Engineer: The target is a terpene synthase metal-binding domain-containing protein from Penicillium vulpinum, with this sequence: MTIPFLKNILTIDKKRALPILREWRHWLLNVDSNTVDYFNTIEEYILYRAMNIGIRPCGPTMRFVMELDVTEEEVELANPILWYVCATIALTNDYWSWHKEALHAGPEHQMKIMSGVVILMKEKKVEAPEALEMLKQLACEYEQKVVDMCAGIFSKYPCASKDFHAYIQGQLWLVAGNNY

The starting minibinder is: SLNPYDYAFDAGLLSAFVSKLSPELVEEIYEHVKEIYKEARRRGEPSGAKVSKIFLEILEEKMRSS

The predicted pose of the binder on its target:
């Protein structure tokens, strides 16, 4: 006697996983597109860097791993939050990695590093220590935006599905895990 | 840290994704990621190739531990 529901379970996993792989493919084949000299402002850099750090596959992968079933409308409500999560991660990564990246590049190549530190040094006409403080403050502001937007969702949609609320809580978890 | 993009796709998220896959699907996705890696190399996408290589290593470990 065949066990058809076991075959159906495997088929469902494939249907959920393969679209996520398509998002991974799209991102992985389009990551390297600009140099630091392309950006005149920190805002231009952030728009690029959030996309570059992998926002496109991030949401779908999170929903798969957490086993969440959310609607397309709920995903759309969460997308601005996910953008700020990814932007916060990118700025925080630039902050914590600066000294290591500066050491590896050496004095002659530090201004070529793809980092928000370099953008701020050029845009604000400041040295690296002050640019680092500006970058830290900006990352904190973006993280606070995530917190505030999540609170807004919980307040506005208290009767939304358990899975949607878990997805929003997941945004807070992801950004908080990056505070280090 | 794996590379400058680790925190959006940290190794934990990649590992968690792979851990949810059936053994048959792990093998199928492994073949797809090999093609992504080769294509990233052909297109001159060094960061994409690097992350794809890490993804392959996680998949290979999953196949060995199954």
């Amino acid at each position: 006697m065949t066990i058809p529901f076991l075959k159906n379970i495997l088929t469902i996993d494939k249907k959920r996983a393969l679209p996520i792989l398509r998002e991974w493919r799209h991102w992985l084949l389009n990551v390297d597109s600009n140099t630091v000299d392309y950006f005149n402002t920190i805002e231009e850099y952030i728009l690029y860097r959030a996309m570059n750090i992998g926002i496109r596959p991030c949401g779908p992968t999170m929903r798969f791993v957490m086993e969440l079933d959310v609607t397309e409308e709920e995903v759309e409500l969460a997308n601005p939050i996910l953008w700020y999560v990814c932007a916060t991660i990118a700025l925080t990564n630039d902050y914590w990695s600066w000294h290591k990246e500066a050491l590896h590049a050496g004095p002659e190549h530090q201004m070529k590093i793809m980092s928000g530190v370099v953008i701020l040094m050029k845009e604000k006409k400041v040295e690296a220590p002050e640019a680092l403080e500006m970058l830290k403050q900006l990352a904190c502001e973006y993280e606070q935006k995530v917190v505030d937007m999540c609170a807004g969702i919980f307040s506005k949609y208290p009767c939304a599905s358990k899975d949607f609320h878990a997805y929003i809580q997941g945004q807070l978890w992801l950004v908080a895990g990056n505070n280090y | 840290s794996l590379n400058p993009y680790d925190y959006a796709f940290d190794a934990g998220l990649l590992s968690a994704f792979v851990s949810k896959l059936s053994p048959e699907l792990v093998e199928e996705i492994y073949e797809h990621v090999k093609e992504i890696y080769k294509e990233a190399r052909r297109r001159g996408e060094p960061s994409g190739a690097k992350v794809s290589k890490i993804f392959l290593e996680i998949l290979e470990e999953k196949m060995r531990s199954s």

Analyst: All structures and outcomes here are computed, not measured, with each effect judged by comparing predicted interfaces.

Engineer: The first variant changes the binder's tyrosine 7 to histidine and glutamate 28 to aspartate. Tyr7 has no steady contact, while Glu28 forms a salt bridge with target Lys14. What happens?

Analyst: The pair is predicted to impair binding, so the starting design remains the reference. His7 finds no partner, and Asp28 only grazes Lys14. Aspartate keeps the charge but is probably too short for the bridge.

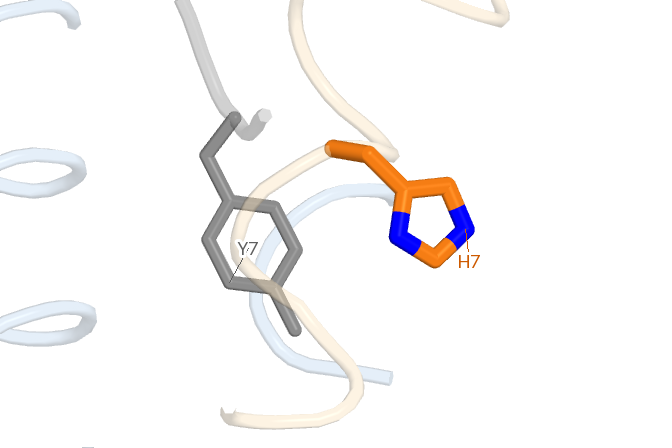
Tyrosine 7 to histidine, with the old side chain gray, the new one orange and no target residue (blue elsewhere) close enough to draw. Here and below, any dashes link polar atoms that lie close in one sampled model; the text follows the consensus of the predictions, so the two can differ.

Engineer: What about tyrosine 7 to phenylalanine with serine 47 to asparagine? Ser47 touches target Val31 and hydrogen-bonds to target Asp32.

Analyst: Predicted binding is about unchanged, and the reference stays. Phe7 reaches Val31, and Asn47 keeps the bonds to Asp32, so another small polar residue seems tolerable there.

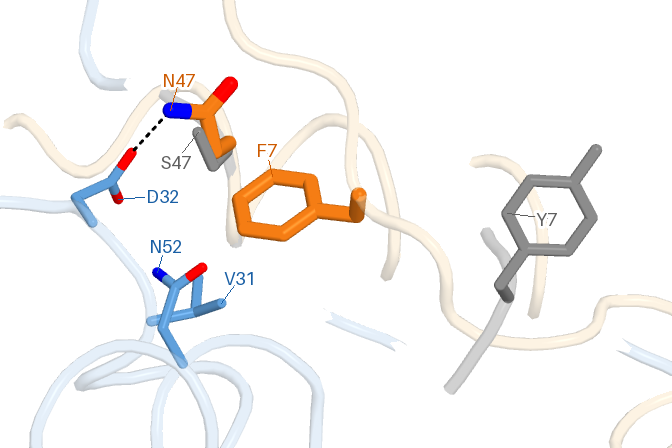
Tyrosine 7 to phenylalanine and serine 47 to asparagine, with target Val31, Asp32 and Asn52.

Engineer: Next are serine 22 to aspartate and glutamate 39 to lysine. Ser22 brushes target Leu10, and Glu39 rests on target Leu29.

Analyst: They are predicted to impair binding severely. Lys39 scarcely reaches Leu29, and binder Arg43 loses it too. Asp22 still only brushes Leu10, but might be repelled by target Asp13. Either mutation could be responsible.

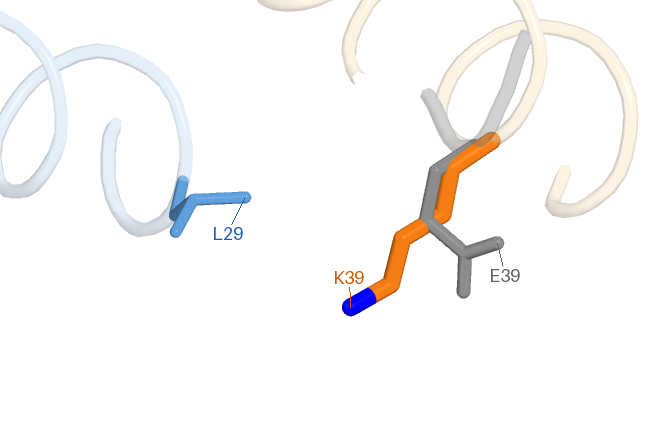
Glutamate 39 to lysine, beside target Leu29.

Engineer: And tyrosine 5 to leucine with leucine 25 to tyrosine? Tyr5 grazes target Ile53, while Leu25 lies against target Asp13 and Lys14.

Analyst: This variant is predicted to impair binding. Leu5 has no steady contact, although Tyr25 adds packing on target Leu10 and hydrogen bonds to the target backbone. The contacts don't clearly explain the decline.

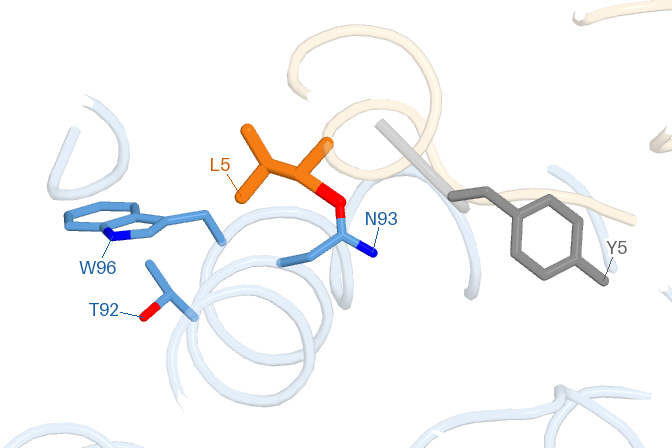
Tyrosine 5 to leucine, with target Thr92, Asn93 and Trp96.

Engineer: Now phenylalanine 17 to tryptophan and leucine 21 to asparagine. Both original residues touch target Phe64, and Phe17 also meets target Ile20 and Thr61.

Analyst: The prediction is greatly impaired binding, with no reliable placement of the binder. A bulkier ring and a polar neighbor may both disturb this largely hydrophobic patch.

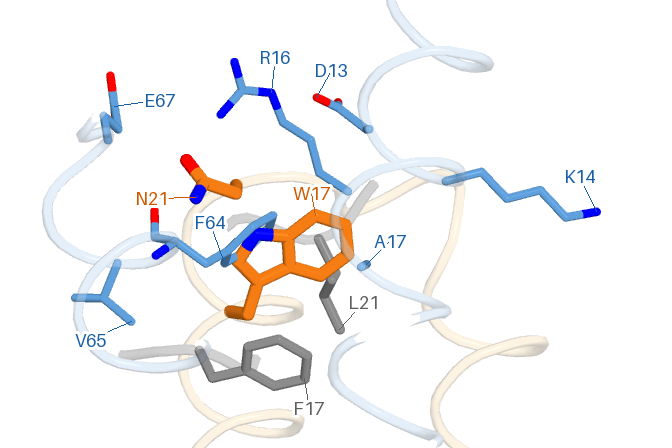
Phenylalanine 17 to tryptophan and leucine 21 to asparagine on the earlier pose, with target residues including Ala17, Phe64 and Val65.

Engineer: Suppose tyrosine 7 to phenylalanine comes with lysine 20 to arginine. Tyr7 has no regular partner; Lys20 lies on target Phe64 and Val65 and salt-bridges to target Glu67.

Analyst: That is predicted to impair binding sharply. Arg20 still touches Phe64 and Glu67, but loses Val65 and the bridge. Since Phe7 appeared in a neutral variant, arginine is the likelier cause, its broad tip perhaps fitting poorly despite the same charge.

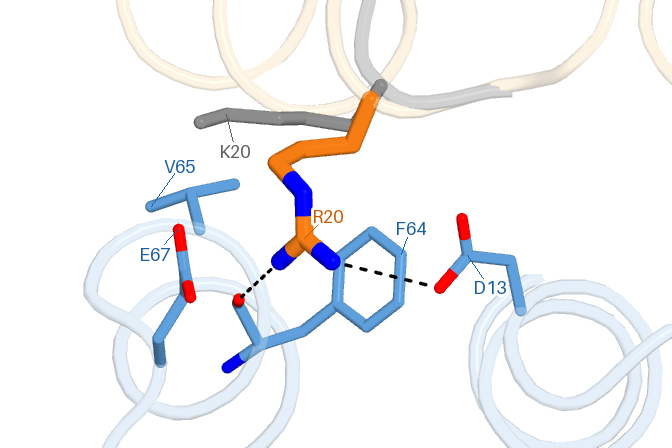
Lysine 20 to arginine, with target Asp13, Phe64, Val65 and Glu67.

Engineer: How about leucine 25 to methionine and serine 52 to alanine? Leu25 contacts target Asp13 and Lys14, and Ser52 just reaches target Leu28.

Analyst: Together they are predicted to improve binding, and this becomes the reference. The binder shifts, Met25 adds target Leu18, and binder Leu13 gains target Trp24 and Cys58. Methionine's flexible reach may help, though Ala52, still only skimming Leu28, could contribute.

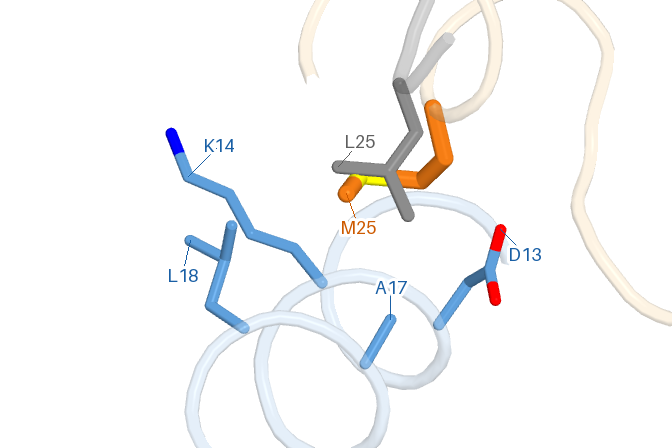
Leucine 25 to methionine, with target Asp13, Lys14, Ala17 and Leu18.

Engineer: From there, take methionine 25 to glutamate and glutamate 45 to phenylalanine. Met25 has the contacts just described. Glu45 touches target Leu29 and Asp32, bonding to the latter's backbone despite their like charges.

Analyst: Binding is predicted to be impaired. Phe45 keeps the packing without the hydrogen bond or repulsion, but Glu25 hardly touches the target. Losing methionine's packing and placing an acid near target Asp13 may be the larger cost.

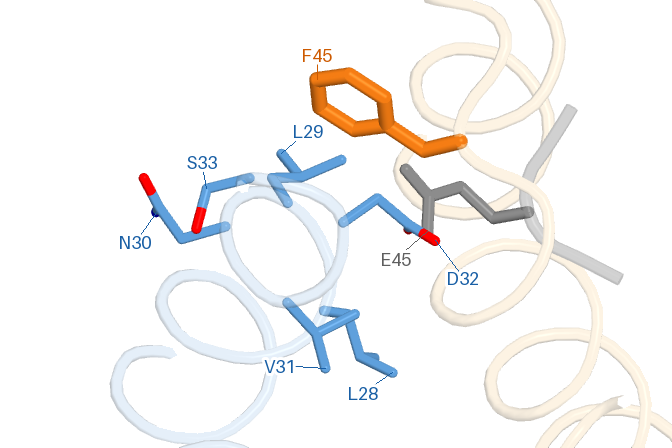
Glutamate 45 to phenylalanine, with the target stretch from Leu28 to Ser33.

Engineer: What of leucine 14 to valine with phenylalanine 17 to tryptophan? Leu14 sits on target Trp24, and Phe17 on target Ile20, Thr61 and Phe64.

Analyst: The expected effect is a large impairment. Val14 keeps Trp24, and Trp17 adds target Ala17, Leu21 and Trp24, but the binder moves. More contacts need not mean a better fit: the larger ring may displace the helix, though valine could share the blame.

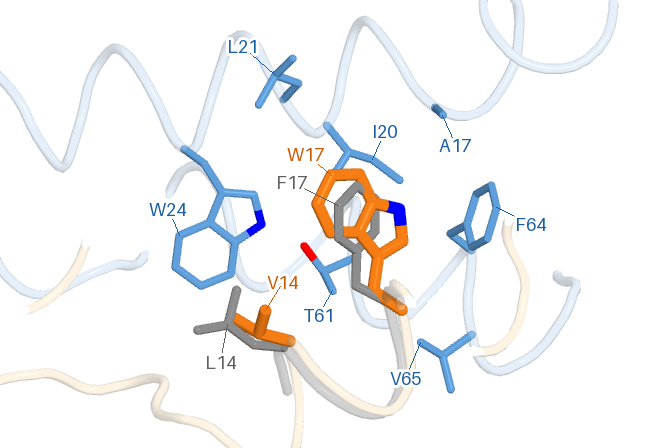
Phenylalanine 17 to tryptophan and leucine 14 to valine, with target residues including Ile20, Trp24 and Phe64.

Engineer: Then proline 4 to isoleucine and glycine 48 to valine? Pro4 makes no lasting contact, and Gly48's backbone hydrogen-bonds to target Asp32.

Analyst: These are predicted to impair binding heavily, leaving the binder's position uncertain. Valine may crowd a close backbone approach, or losing proline may alter the start of the first helix.

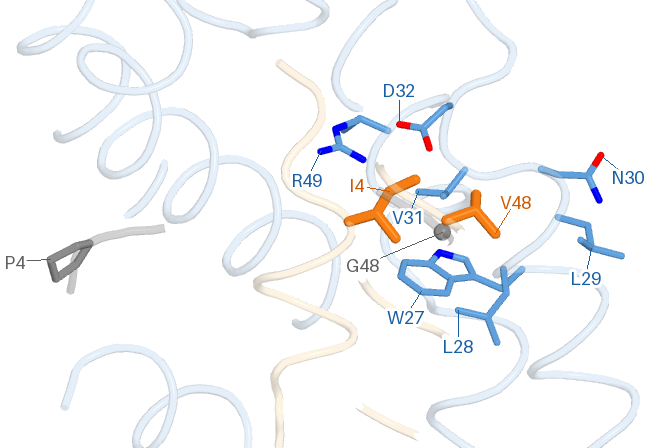
Proline 4 to isoleucine and glycine 48 to valine on the earlier pose, with target residues including Trp27, Asp32 and Arg49.

Engineer: Consider phenylalanine 9 to tyrosine and lysine 20 to tryptophan. Phe9 now nestles against target Ile89 and Leu174, and Lys20 bridges to target Glu67.

Analyst: Predicted binding is far poorer, and no dependable pose emerges. Tryptophan cannot form that salt bridge, and tyrosine's hydroxyl may be unwelcome among hydrophobic neighbors.

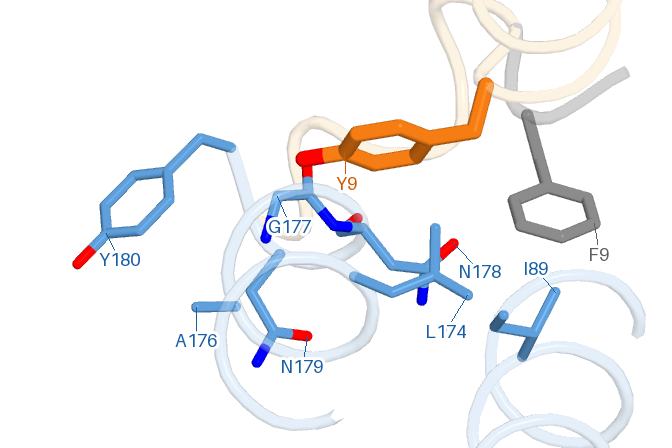
Phenylalanine 9 to tyrosine on the earlier pose, with target residues including Ile89 and Leu174.

Engineer: And asparagine 3 to methionine with phenylalanine 17 to threonine? Asn3 has no steady partner, while Phe17 touches target Ile20, Thr61 and Phe64.

Analyst: The pair is predicted to impair binding greatly, without a trustworthy pose. Small, polar threonine probably underfills the ring's space, although Met3's effect can't be separated.

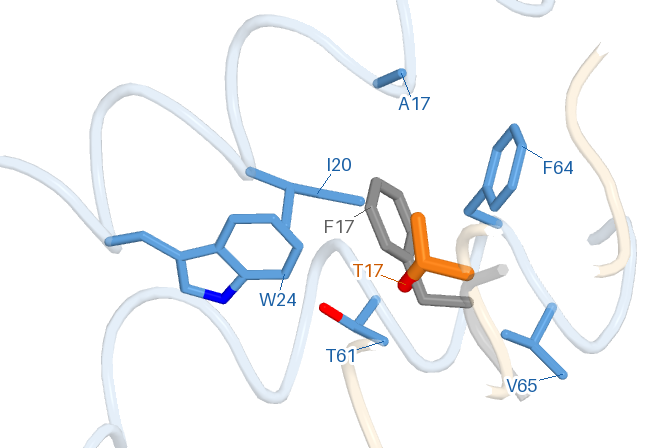
Phenylalanine 17 to threonine, with target residues including Ile20, Thr61 and Phe64.

Engineer: Next, isoleucine 36 to valine and serine 47 to tyrosine. Ile36 meets target Arg25, Leu28 and Leu29, and Ser47 hydrogen-bonds to target Asp32.

Analyst: The variant is predicted to impair binding. Val36 keeps all those partners, while Tyr47 trades the Asp32 bonds for packing on target Trp27 and Val31. Asparagine preserved those bonds in a neutral variant, so their loss is the likelier explanation.

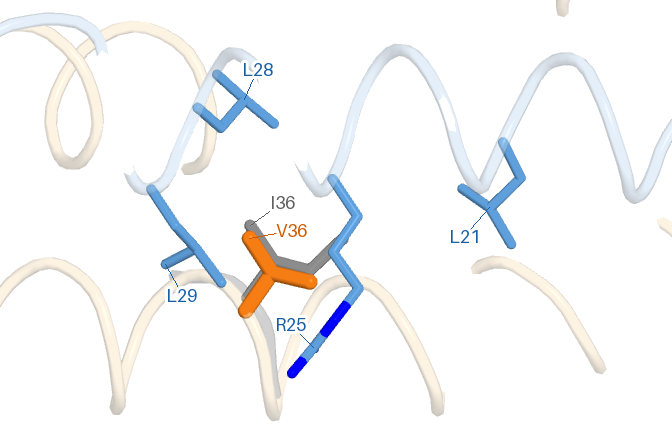
Isoleucine 36 to valine, with target Leu21, Arg25, Leu28 and Leu29.

Engineer: What about histidine 32 to glutamate and glutamate 45 to tyrosine? His32 rests on target Leu21. Glu45 touches target Leu29 and sits close to the like-charged target Asp32.

Analyst: They are predicted to improve binding greatly, giving a new reference. Glu32 keeps Leu21, and Tyr45 lies on Leu29 and Asp32. Elsewhere, binder Leu2 gains target Trp27 and Asn52, and binder Asn3 bonds to target Asp94. Relieving the repulsion may help, but phenylalanine did so too in a poorer variant that also carried Glu25, so the credit remains shared.

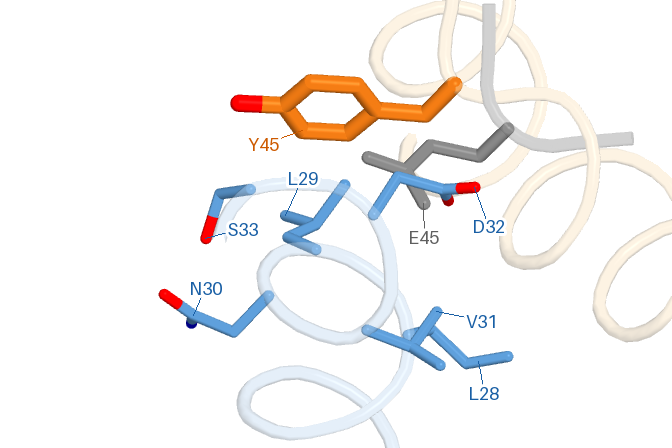
Glutamate 45 to tyrosine, with the target stretch from Leu28 to Ser33.

Engineer: On that reference, how do leucine 13 to valine and isoleucine 36 to phenylalanine fare? Leu13 contacts target Trp24 and Cys58; Ile36 contacts target Arg25, Leu28 and Leu29.

Analyst: Binding is predicted to suffer badly, and the binder cannot be placed with confidence. Valine may leave a gap at one site, while phenylalanine may overfill the other.

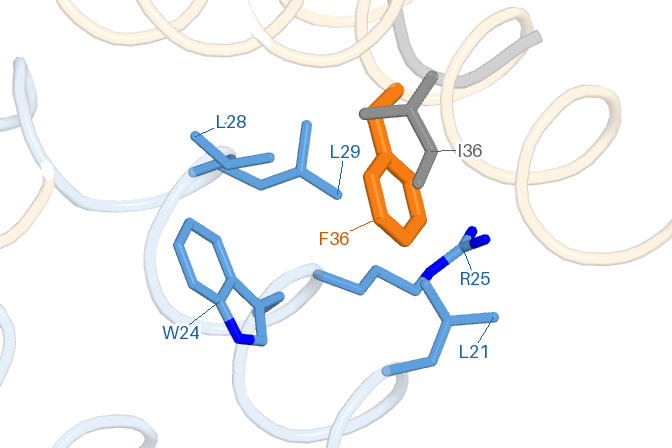
Isoleucine 36 to phenylalanine, with target residues including Arg25, Leu28 and Leu29.

Engineer: And phenylalanine 17 to leucine with proline 46 to glutamate? Phe17 lies against target Ile20 and Phe64, and Pro46 against target Asp32.

Analyst: This is predicted to impair binding severely, again with no settled pose. Leucine may not replace the ring's shape, and Glu46 would put a negative charge beside Asp32.

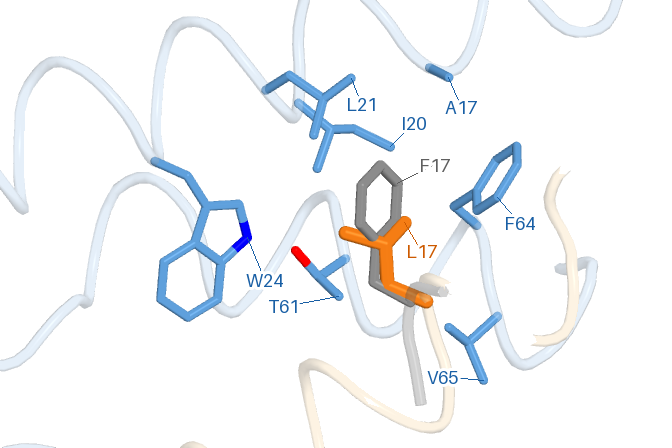
Phenylalanine 17 to leucine, with target residues including Ile20, Trp24 and Phe64.

Engineer: Which design is best overall?

Analyst: The one carrying Met25, Glu32, Tyr45 and Ala52. It has a confidently modelled interface and far better predicted binding than the start. Its sequence is: SLNPYDYAFDAGLLSAFVSKLSPEMVEEIYEEVKEIYKEARRRGYPSGAKVAKIFLEILEEKMRSS

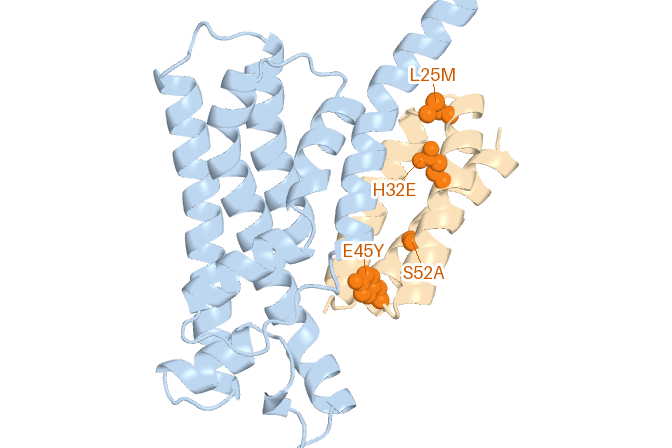
The final complex, with the target pale blue, the binder pale orange and side chains differing from the start as orange spheres.

Engineer: What does this target want from a binder?

Analyst: Mutations came in pairs, so single-position lessons are inferences. The predictions favor closely fitted hydrophobic residues on the binder's first helix: Phe9 against target Ile89 and Leu174, Leu13 and Leu14 against target Trp24, and Phe17 against target Ile20 and Phe64. Every variant replacing Phe17 fares far worse. On the second helix, they favor flexible Met25 by target Leu18 and medium-sized Ile36 by target Leu28 and Leu29.

They also favor the salt bridges from binder Lys20 to target Glu67 and from binder Glu28 to target Lys14. Around target Asp32, they prefer uncharged Tyr45 and Pro46, a small hydrogen-bonding residue at 47 and glycine at 48. They argue against acids beside target Asp13 or Asp32, extra bulk in snug sites, and assuming that the same charge will preserve a salt bridge.